# A helical minibinder against an archaeal serine hydrolase

Target, a serine hydrolase family protein from unclassified Candidatus Naiadarchaeales (possibly a single domain): MNFLILHGYGGYPNENWFPWIKKELEKLGHTVEVPQLPESEKPDLGKWMDEVAKYDEIFGGDLIIIGHSMGVTLGLRKLETIENPIKAFISVAGFAEKLDSRYDKVVKTFMETQFDWEKIKQNCKSFYVYQSDNDSYVPVQAGEKLSKNLGAEFILVKNAGHFNSFAGYNKFESLLEKIKTIL

Starting binder, 68 residues: SEELKKYFLEELEEARKEFEKAGAPELFEKQRKFMYKQKDRSGSPEEISYAVRNAVRDVLAPYNPDYQ

Backbone model:
């Protein structure tokens, strides 16, 4: 299988659980890509989409996308554009709307058009949404709305914060076990 | 490397100033240990900068709604 892991605002490939899950999936014989999205503290849809386009050759039935935070939003925008449906899309602390917060300026270019949920659902076979009940960035309601729009399996994790290193997520063992059930 | 170590110490001092400016110097001391752990996972000056800024944001954004 191919995996594409998309970081969020201010993110980088070696943060959070990304290097850990990459190593675990590679031990199982999979290929894992964790690109550095350009200027991650000034997210821009056009620039981020250009970076993801470098991976177009892996898009198809053998791809699982895992997004964290704004990486989910990027992944949704990519799913609006592809020709070959992917196997699965996993949202970790994701959202698809402005959150009425200081971060609305950060997400602006990603939110200028409505999401084409029908196209997104045509381009991916299954959807999974991980949300925390105490995320200080993303209200749980945003994750619930995302899950409803995707027809996703919704997985609520108590006290997971933003699923980042600060919340103790240098590993994400239950995500790895879920991935094994998808494969 | 010694080069990455010097860069980290500069980022750490800027973070300390951010906490002082926010009126929360005690929260810097609490977060400083975490920032050192994140430095150990970073492989470039850019990643160090992101890691320190994220650690500051994780604490100061909820604490001070005016923090950018």
């Amino acid at each position: 299988m191919n995996f594409l892991i998309l970081h969020g605002y201010g993110g980088y490939p070696n943060e959070n659980w990304f290097p850990w899950i990459k190593k675990e999936l590679e031990k199982l014989g999979h290929t894992v890509e964790v690109p550095q999205l350009p200027e991650s503290e000034k997210p821009d849809l056009g620039k981020w989409m250009d970076e993801v386009a470098k991976y177009d050759e892996i898009f198809g039935g053998d791809l699982i996308i895992i997004g964290h935070s704004m990486g989910v939003t990027l992944g949704l925008r990519k799913l609006e554009t592809i020709e070959n449906p992917i196997k699965a899309f996993i949202s970790v602390a994701g959202f698809a709307e402005k959150l009425d917060s200081r971060y609305d300026k950060v997400v602006k270019t990603f939110m200028e058009t409505q999401f084409d949920w029908e196209k997104i659902k045509q381009n991916c076979k299954s959807f999974y949404v991980y949300q925390s009940d105490n995320d200080s960035y993303v209200p749980v309601q945003a994750g619930e709305k995302l899950s409803k729009n995707l027809g996703a399996e919704f997985i609520l994790v108590k006290n997971a914060g933003h699923f980042n290193s600060f919340a103790g997520y240098n590993k994400f063992e239950s995500l790895l076990e879920k991935i094994k059930t998808i494969l | 490397s010694e080069e990455l170590k010097k860069y980290f110490l500069e980022e750490l001092e800027e973070a300390r100033k951010e906490f002082e400016k926010a009126g929360a110097p005690e929260l810097f001391e609490k977060q400083r240990k975490f920032m050192y752990k994140q430095k150990d996972r970073s492989g470039s000056p850019e990643e160090i900068s992101y890691a320190v800024r994220n650690a500051v944001r994780d604490v100061l954004a909820p604490y001070n709604p005016d923090y950018q």

The site consisted mostly of target loops bearing Y9, G10, Y12, N14, E41, R102, Y137 and N170, together with helical Y103, S165 and F166. Binder helix 2 lay against target S165 and F166, helix 3 ran from target Y12 to Y137, and the C-terminal tail reached target R102.

All structures and binding effects described here were computed, and none was measured. Each design was compared with the template, the best sequence up to that point.

## Helix 3 and the C-terminal tail

Y50T/Q68M left predicted binding about the same. Binder Y50 had packed against target Y12 and E41, whereas the shorter threonine reached only Y12. In the tail, Q68 had made no lasting contact, but methionine settled against target R102, Y103 and V106. The two effects may have cancelled. The starting sequence remained the template.

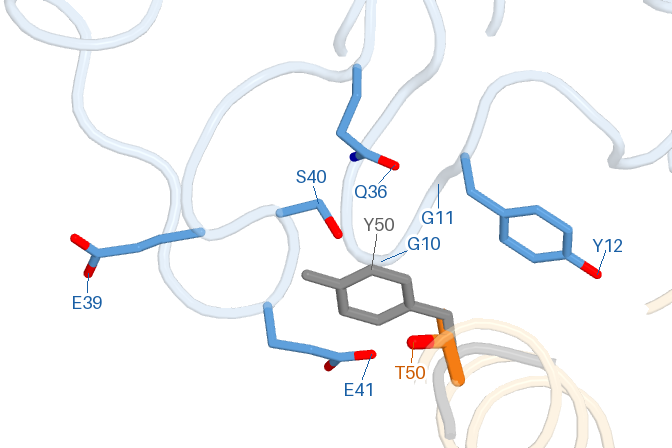
Y50T near target G10, Y12 and E41, with the old side chain in gray, the new one in orange and target residues in blue. Here and below, any dashes link polar atoms that lie close in one sampled model; the text follows the consensus of the predictions, so the two can differ.

S49T gave a predicted gain and became the template. Neither side chain at this helix 3 position held a contact with the target. The neighbouring binder Y50 added packing on target G10, while binder R53 stopped packing on target E41 and binder Y67 lost its backbone hydrogen bond to target R102. These shifts offered no clear explanation.

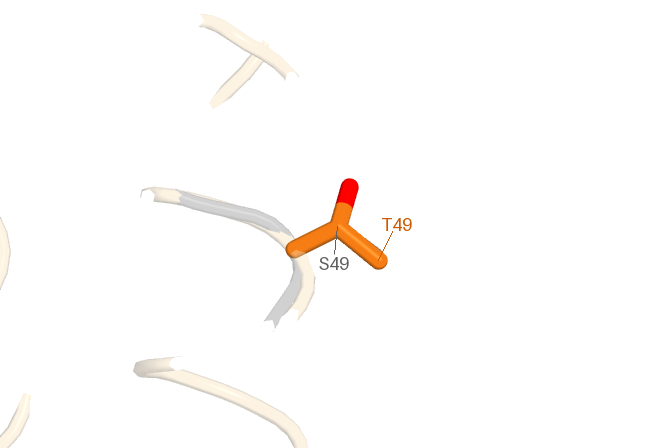
S49T, with no target residue near enough to be drawn.

With P62Q/Q68I, the modelled interaction got stronger. Binder P62 had not engaged the target, but glutamine hydrogen-bonded to target S136 and packed on F166. Removing proline may also have suited helix 3. At the tail's end, isoleucine turned a glancing contact into packing on target Y103 and Y137, with a main-chain hydrogen bond to the backbone of R102. Either replacement could have been responsible, and both were carried forward.

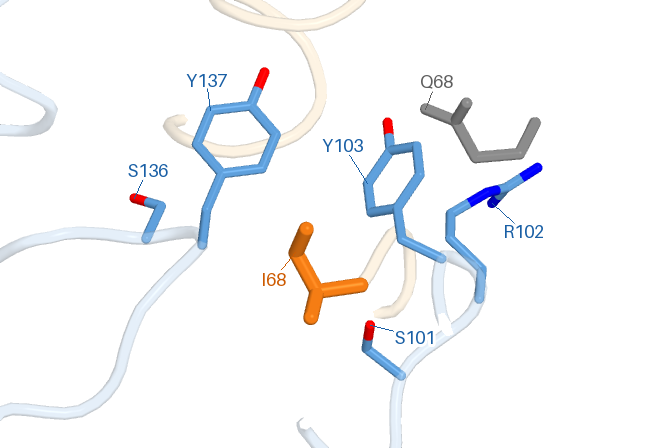
Q68I beside target R102, Y103 and Y137, with the old binder overlaid on the new pose.

V56T/I68M was computed to be favorable. Position 56 in helix 3 stayed clear of the target, and binder M68 made the same contacts as isoleucine. Elsewhere, binder Y67 gained packing on target Y103, and binder Q38 took over from R41 in hydrogen-bonding to target N170. Flexible methionine may have fitted the tyrosines more comfortably, though its effect could not be separated from that of T56. This design became the template.

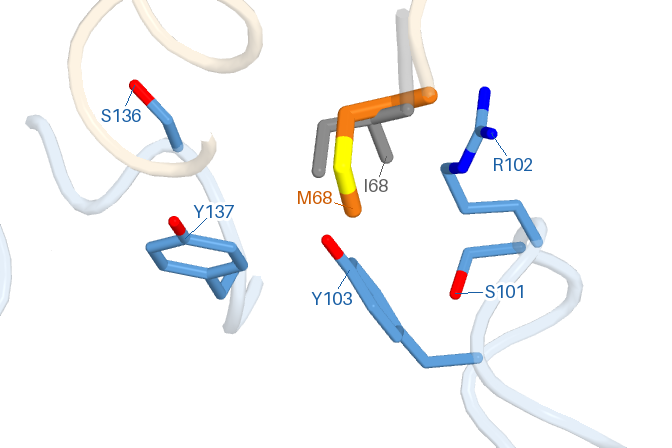
I68M beside target R102, Y103 and Y137.

## Helix 2 and the adjoining helix 3

F34Y/A61K produced a large predicted loss and was discarded. In the template, binder F34 on helix 2 packed against target S165 and F166, and A61 on helix 3 against target Y137. The variant could not be placed reliably, so its contacts were unknown. An added hydroxyl or a long, charged lysine might each have disturbed a close nonpolar fit.

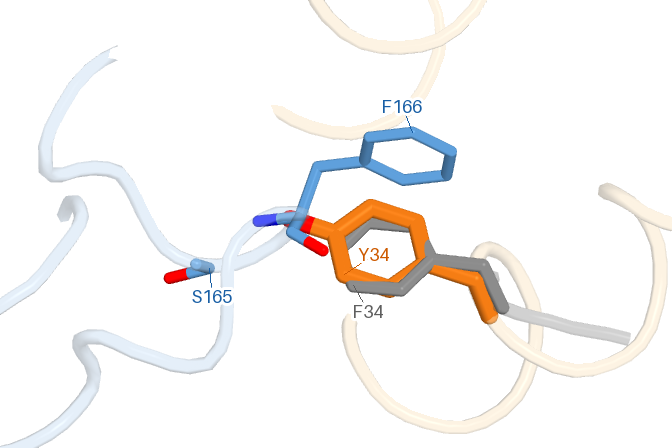
F34Y near target S165 and F166, with the variant overlaid on the template's pose.

Predicted binding was also far weaker for F34M/E47Q, which was not kept. Methionine removed the ring that had rested on target F166. Glutamine removed the charge of binder E47, a helix 3 residue that had packed on target Y12 and N14 and hydrogen-bonded to N14. Without a trustworthy model of the complex, neither change could be singled out.

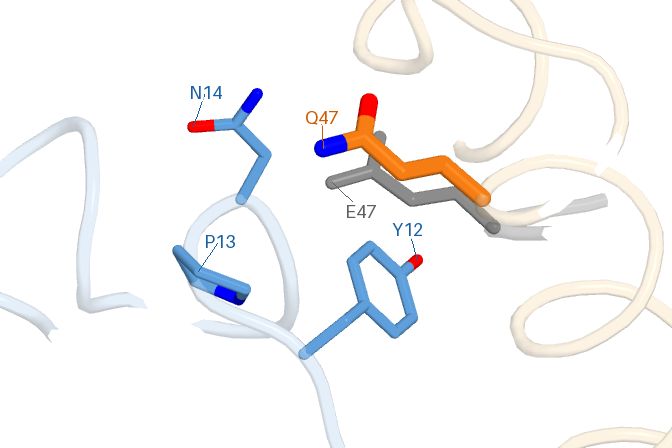
E47Q near target Y12, P13 and N14.

Q38R/A61K was expected to reduce affinity sharply, and the template stood. Binder Q38 on helix 2 had hydrogen-bonded to target N170, but the variant's binding mode was uncertain. A61K had now appeared in two large predicted losses, suggesting little room for lysine against target Y137, although it was never tested alone.

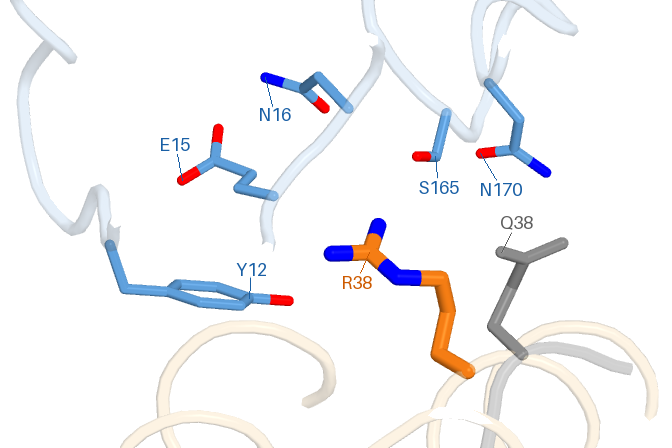
Q38R near target N16, S165 and N170, with the variant overlaid on the template's pose.

## The surface from target E41 to Y137

R53K made no appreciable difference to predicted binding and was not adopted. Binder R53 on helix 3 had formed a salt bridge with target E41, whereas lysine only packed against it. That bridge appeared dispensable, perhaps because the positive charge remained and binder R57 also paired with E41.

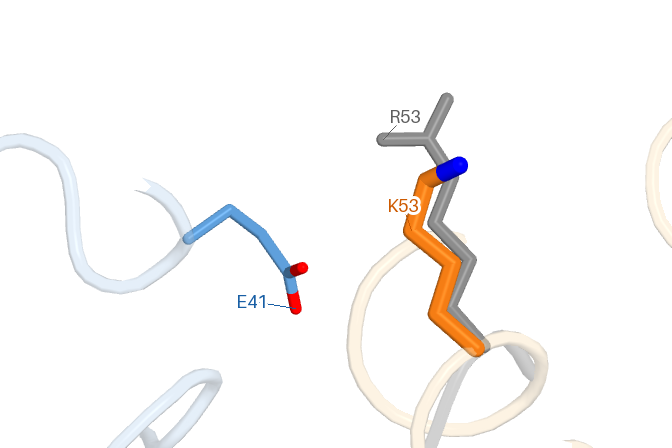
R53K beside target E41.

The modelled interaction got weaker with Y67A, so tyrosine was retained. In the binder's tail, Y67 had packed on target R102 and Y103 and hydrogen-bonded to Y103. Alanine preserved only the backbone hydrogen bond to R102, and binder M68 lost its pairing with the R102 backbone. The tyrosine side chain probably both covered this patch and helped position the tail.

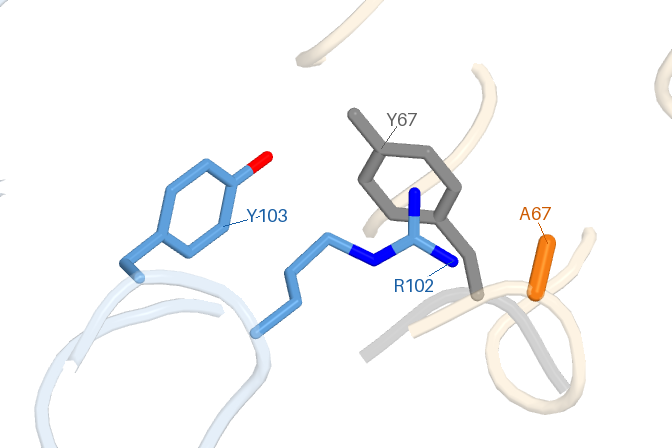
Y67A beside target R102 and Y103.

F34L/R57Y was computed to be strongly unfavorable and was set aside. Binder R57, in the middle of helix 3, had packed on target Y9 and Y103, formed a salt bridge with E41 and made a backbone hydrogen bond to Y137. Tyrosine lacks arginine's charge and flexibility, while leucine removed the binder's ring next to target F166. Either could have mattered, but no dependable pose was available to check.

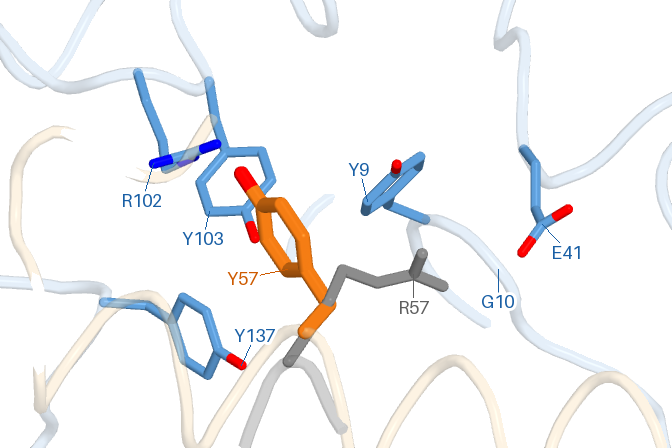
R57Y among target Y9, E41, Y103 and Y137, with the variant overlaid on the template's pose.

A large predicted loss followed E47D/D58A, leaving the template unchanged. Binder D58 on helix 3 had hydrogen-bonded to target Y137 and N164 and packed on F166. Alanine has no polar side chain for such bonds, and the shorter aspartate at 47 might have fallen short of target N14. These reasons remained conjectural because the variant's placement was unresolved.

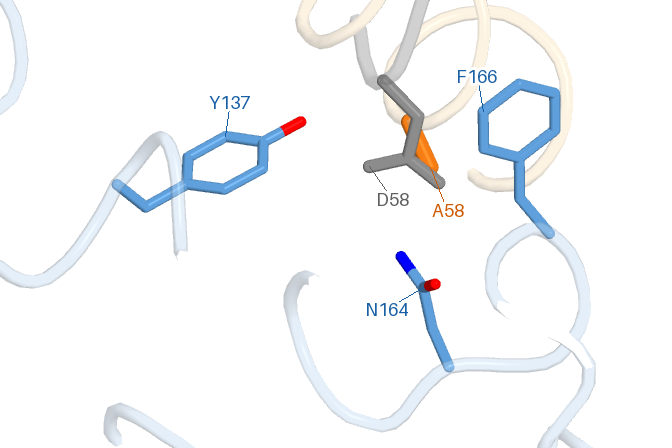
D58A near target Y137, N164 and F166.

For M68Q, predicted binding was much weaker, and methionine stayed. Glutamine packed only on target R102, giving up both the packing on Y103 and Y137 and the main-chain pairing with R102. Binder R57 also lost its hydrogen bond to target Y137. This single replacement isolated position 68 and suggested that the two target tyrosines preferred a nonpolar partner to an amide of similar length.

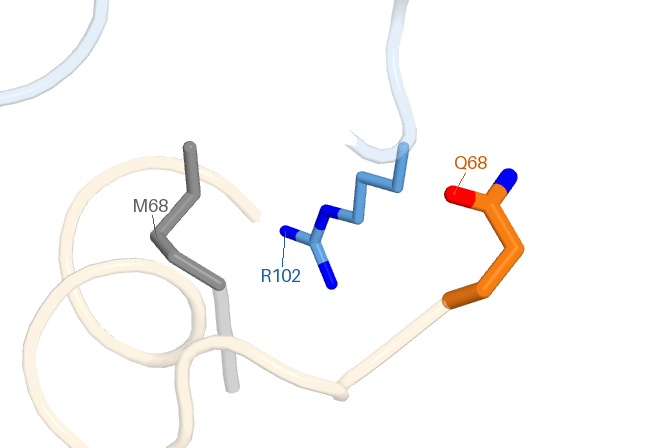
M68Q beside target R102, with the old binder overlaid on the new pose.

## Around target Y137, F166 and N170

D58E/Q62D was expected to reduce affinity greatly and was dropped. Binder E58 still hydrogen-bonded to target Y137 and N164 and packed on F166, but the backbone hydrogen bonds to Y137 from binder positions 57 and 58 disappeared, as did the packing of binder A61 on that residue. Binder Q62 had by now only grazed target S136 and F166, and aspartate made no lasting contact. The longer glutamate may have displaced helix 3, though the added charge at 62 could also have contributed.

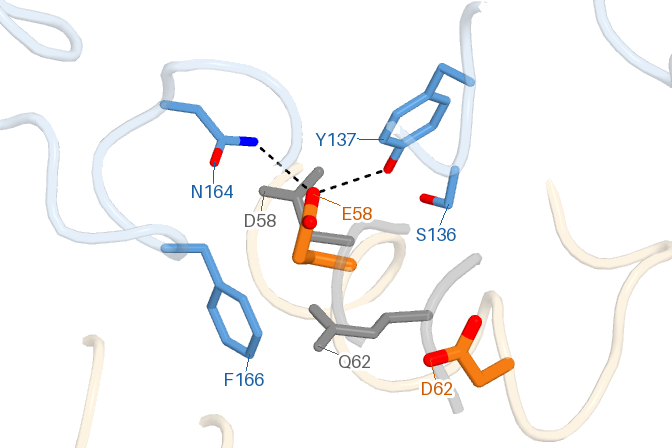
D58E and Q62D near target S136, Y137, N164 and F166.

Q38E was essentially neutral for predicted binding, and the template kept glutamine. Both binder side chains hydrogen-bonded to target N170, consistent with asparagine being able to donate to either an amide or a carboxylate.

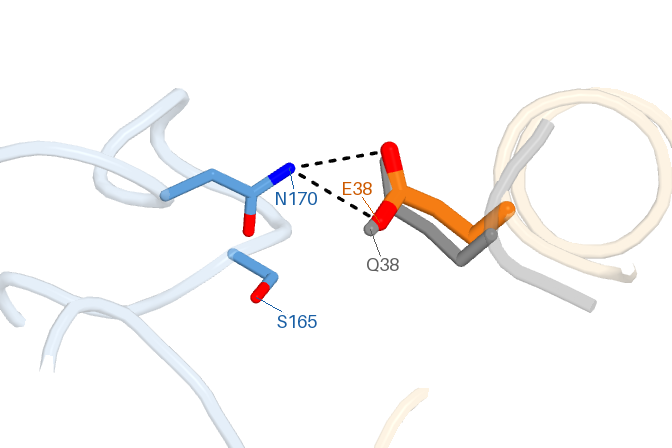
Q38E near target S165 and N170.

R57Y/V59M brought a large predicted loss and was not carried forward. Binder V59 on helix 3 had packed against target F166, where the longer methionine might have been crowded, but the variant yielded no credible arrangement. Both designs containing R57Y fared very poorly, which cast suspicion on the loss of arginine without isolating it.

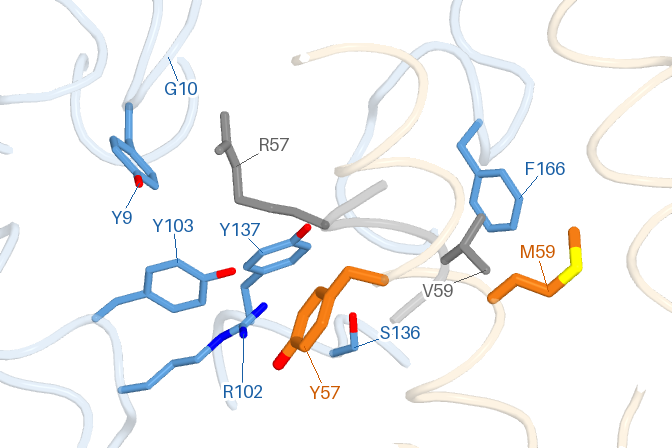
R57Y and V59M near target Y9, Y103, Y137 and F166.

A51F/M68V was computed to be unfavorable, and the template was retained. Binder F51 on helix 3 packed on target Y12, as alanine had. Binder V68 kept the main-chain pairing with target R102 and the packing on Y137 but no longer reached Y103, from which binder Y67 also withdrew. Valine may have been too short, although a cost from the bulky F51 could not be excluded.

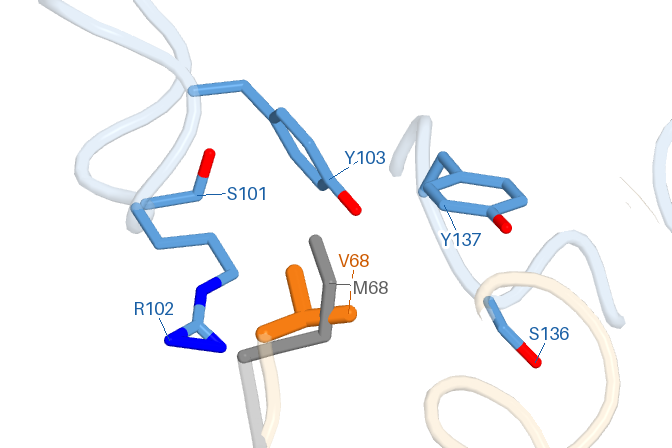
M68V beside target R102, Y103 and Y137.

## The resulting interface

The best design was the template established by V56T/I68M. It differed from the start by S49T/V56T/P62Q/Q68M, with far stronger predicted binding and a confidently modelled interface.

Final binder: SEELKKYFLEELEEARKEFEKAGAPELFEKQRKFMYKQKDRSGSPEEITYAVRNATRDVLAQYNPDYM

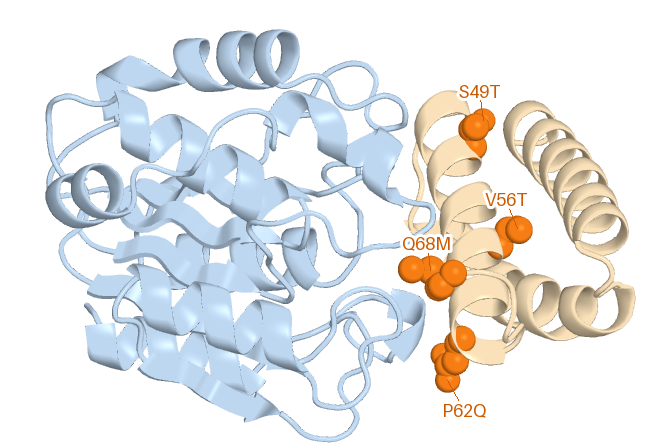
The final complex, with the target in pale blue, the binder in pale orange and side chains that differ from the start as orange spheres.

The clearest evidence concerned the binder's tail. The predictions favored tyrosine at 67 against target R102 and Y103, and a nonpolar side chain at 68 long enough to cover both Y103 and Y137, with methionine appearing in the best design. They argued against alanine at 67, glutamine at 68 and, less certainly, valine at 68.

Along the helices, the predictions favored keeping binder R57 among target Y9, E41 and Y103, a short acidic D58 at target Y137 and N164, and a small A61 against Y137. They likewise favored nonpolar F34 and V59 on target F166, and E47 at target Y12 and N14. These preferences came from paired replacements, so each was tentative, as was the case for avoiding tyrosine at 57, lysine at 61 and any change of length at 58.

Binder position 38 accepted glutamine or glutamate, and 53 accepted arginine or lysine. Threonine at 49 was favored without touching the target, while T56 and Q62 entered only alongside changes at 68. Overall, the predictions favored a binder that covered the target's aromatic residues, supplied well-placed polar partners between them and anchored its tail at target R102.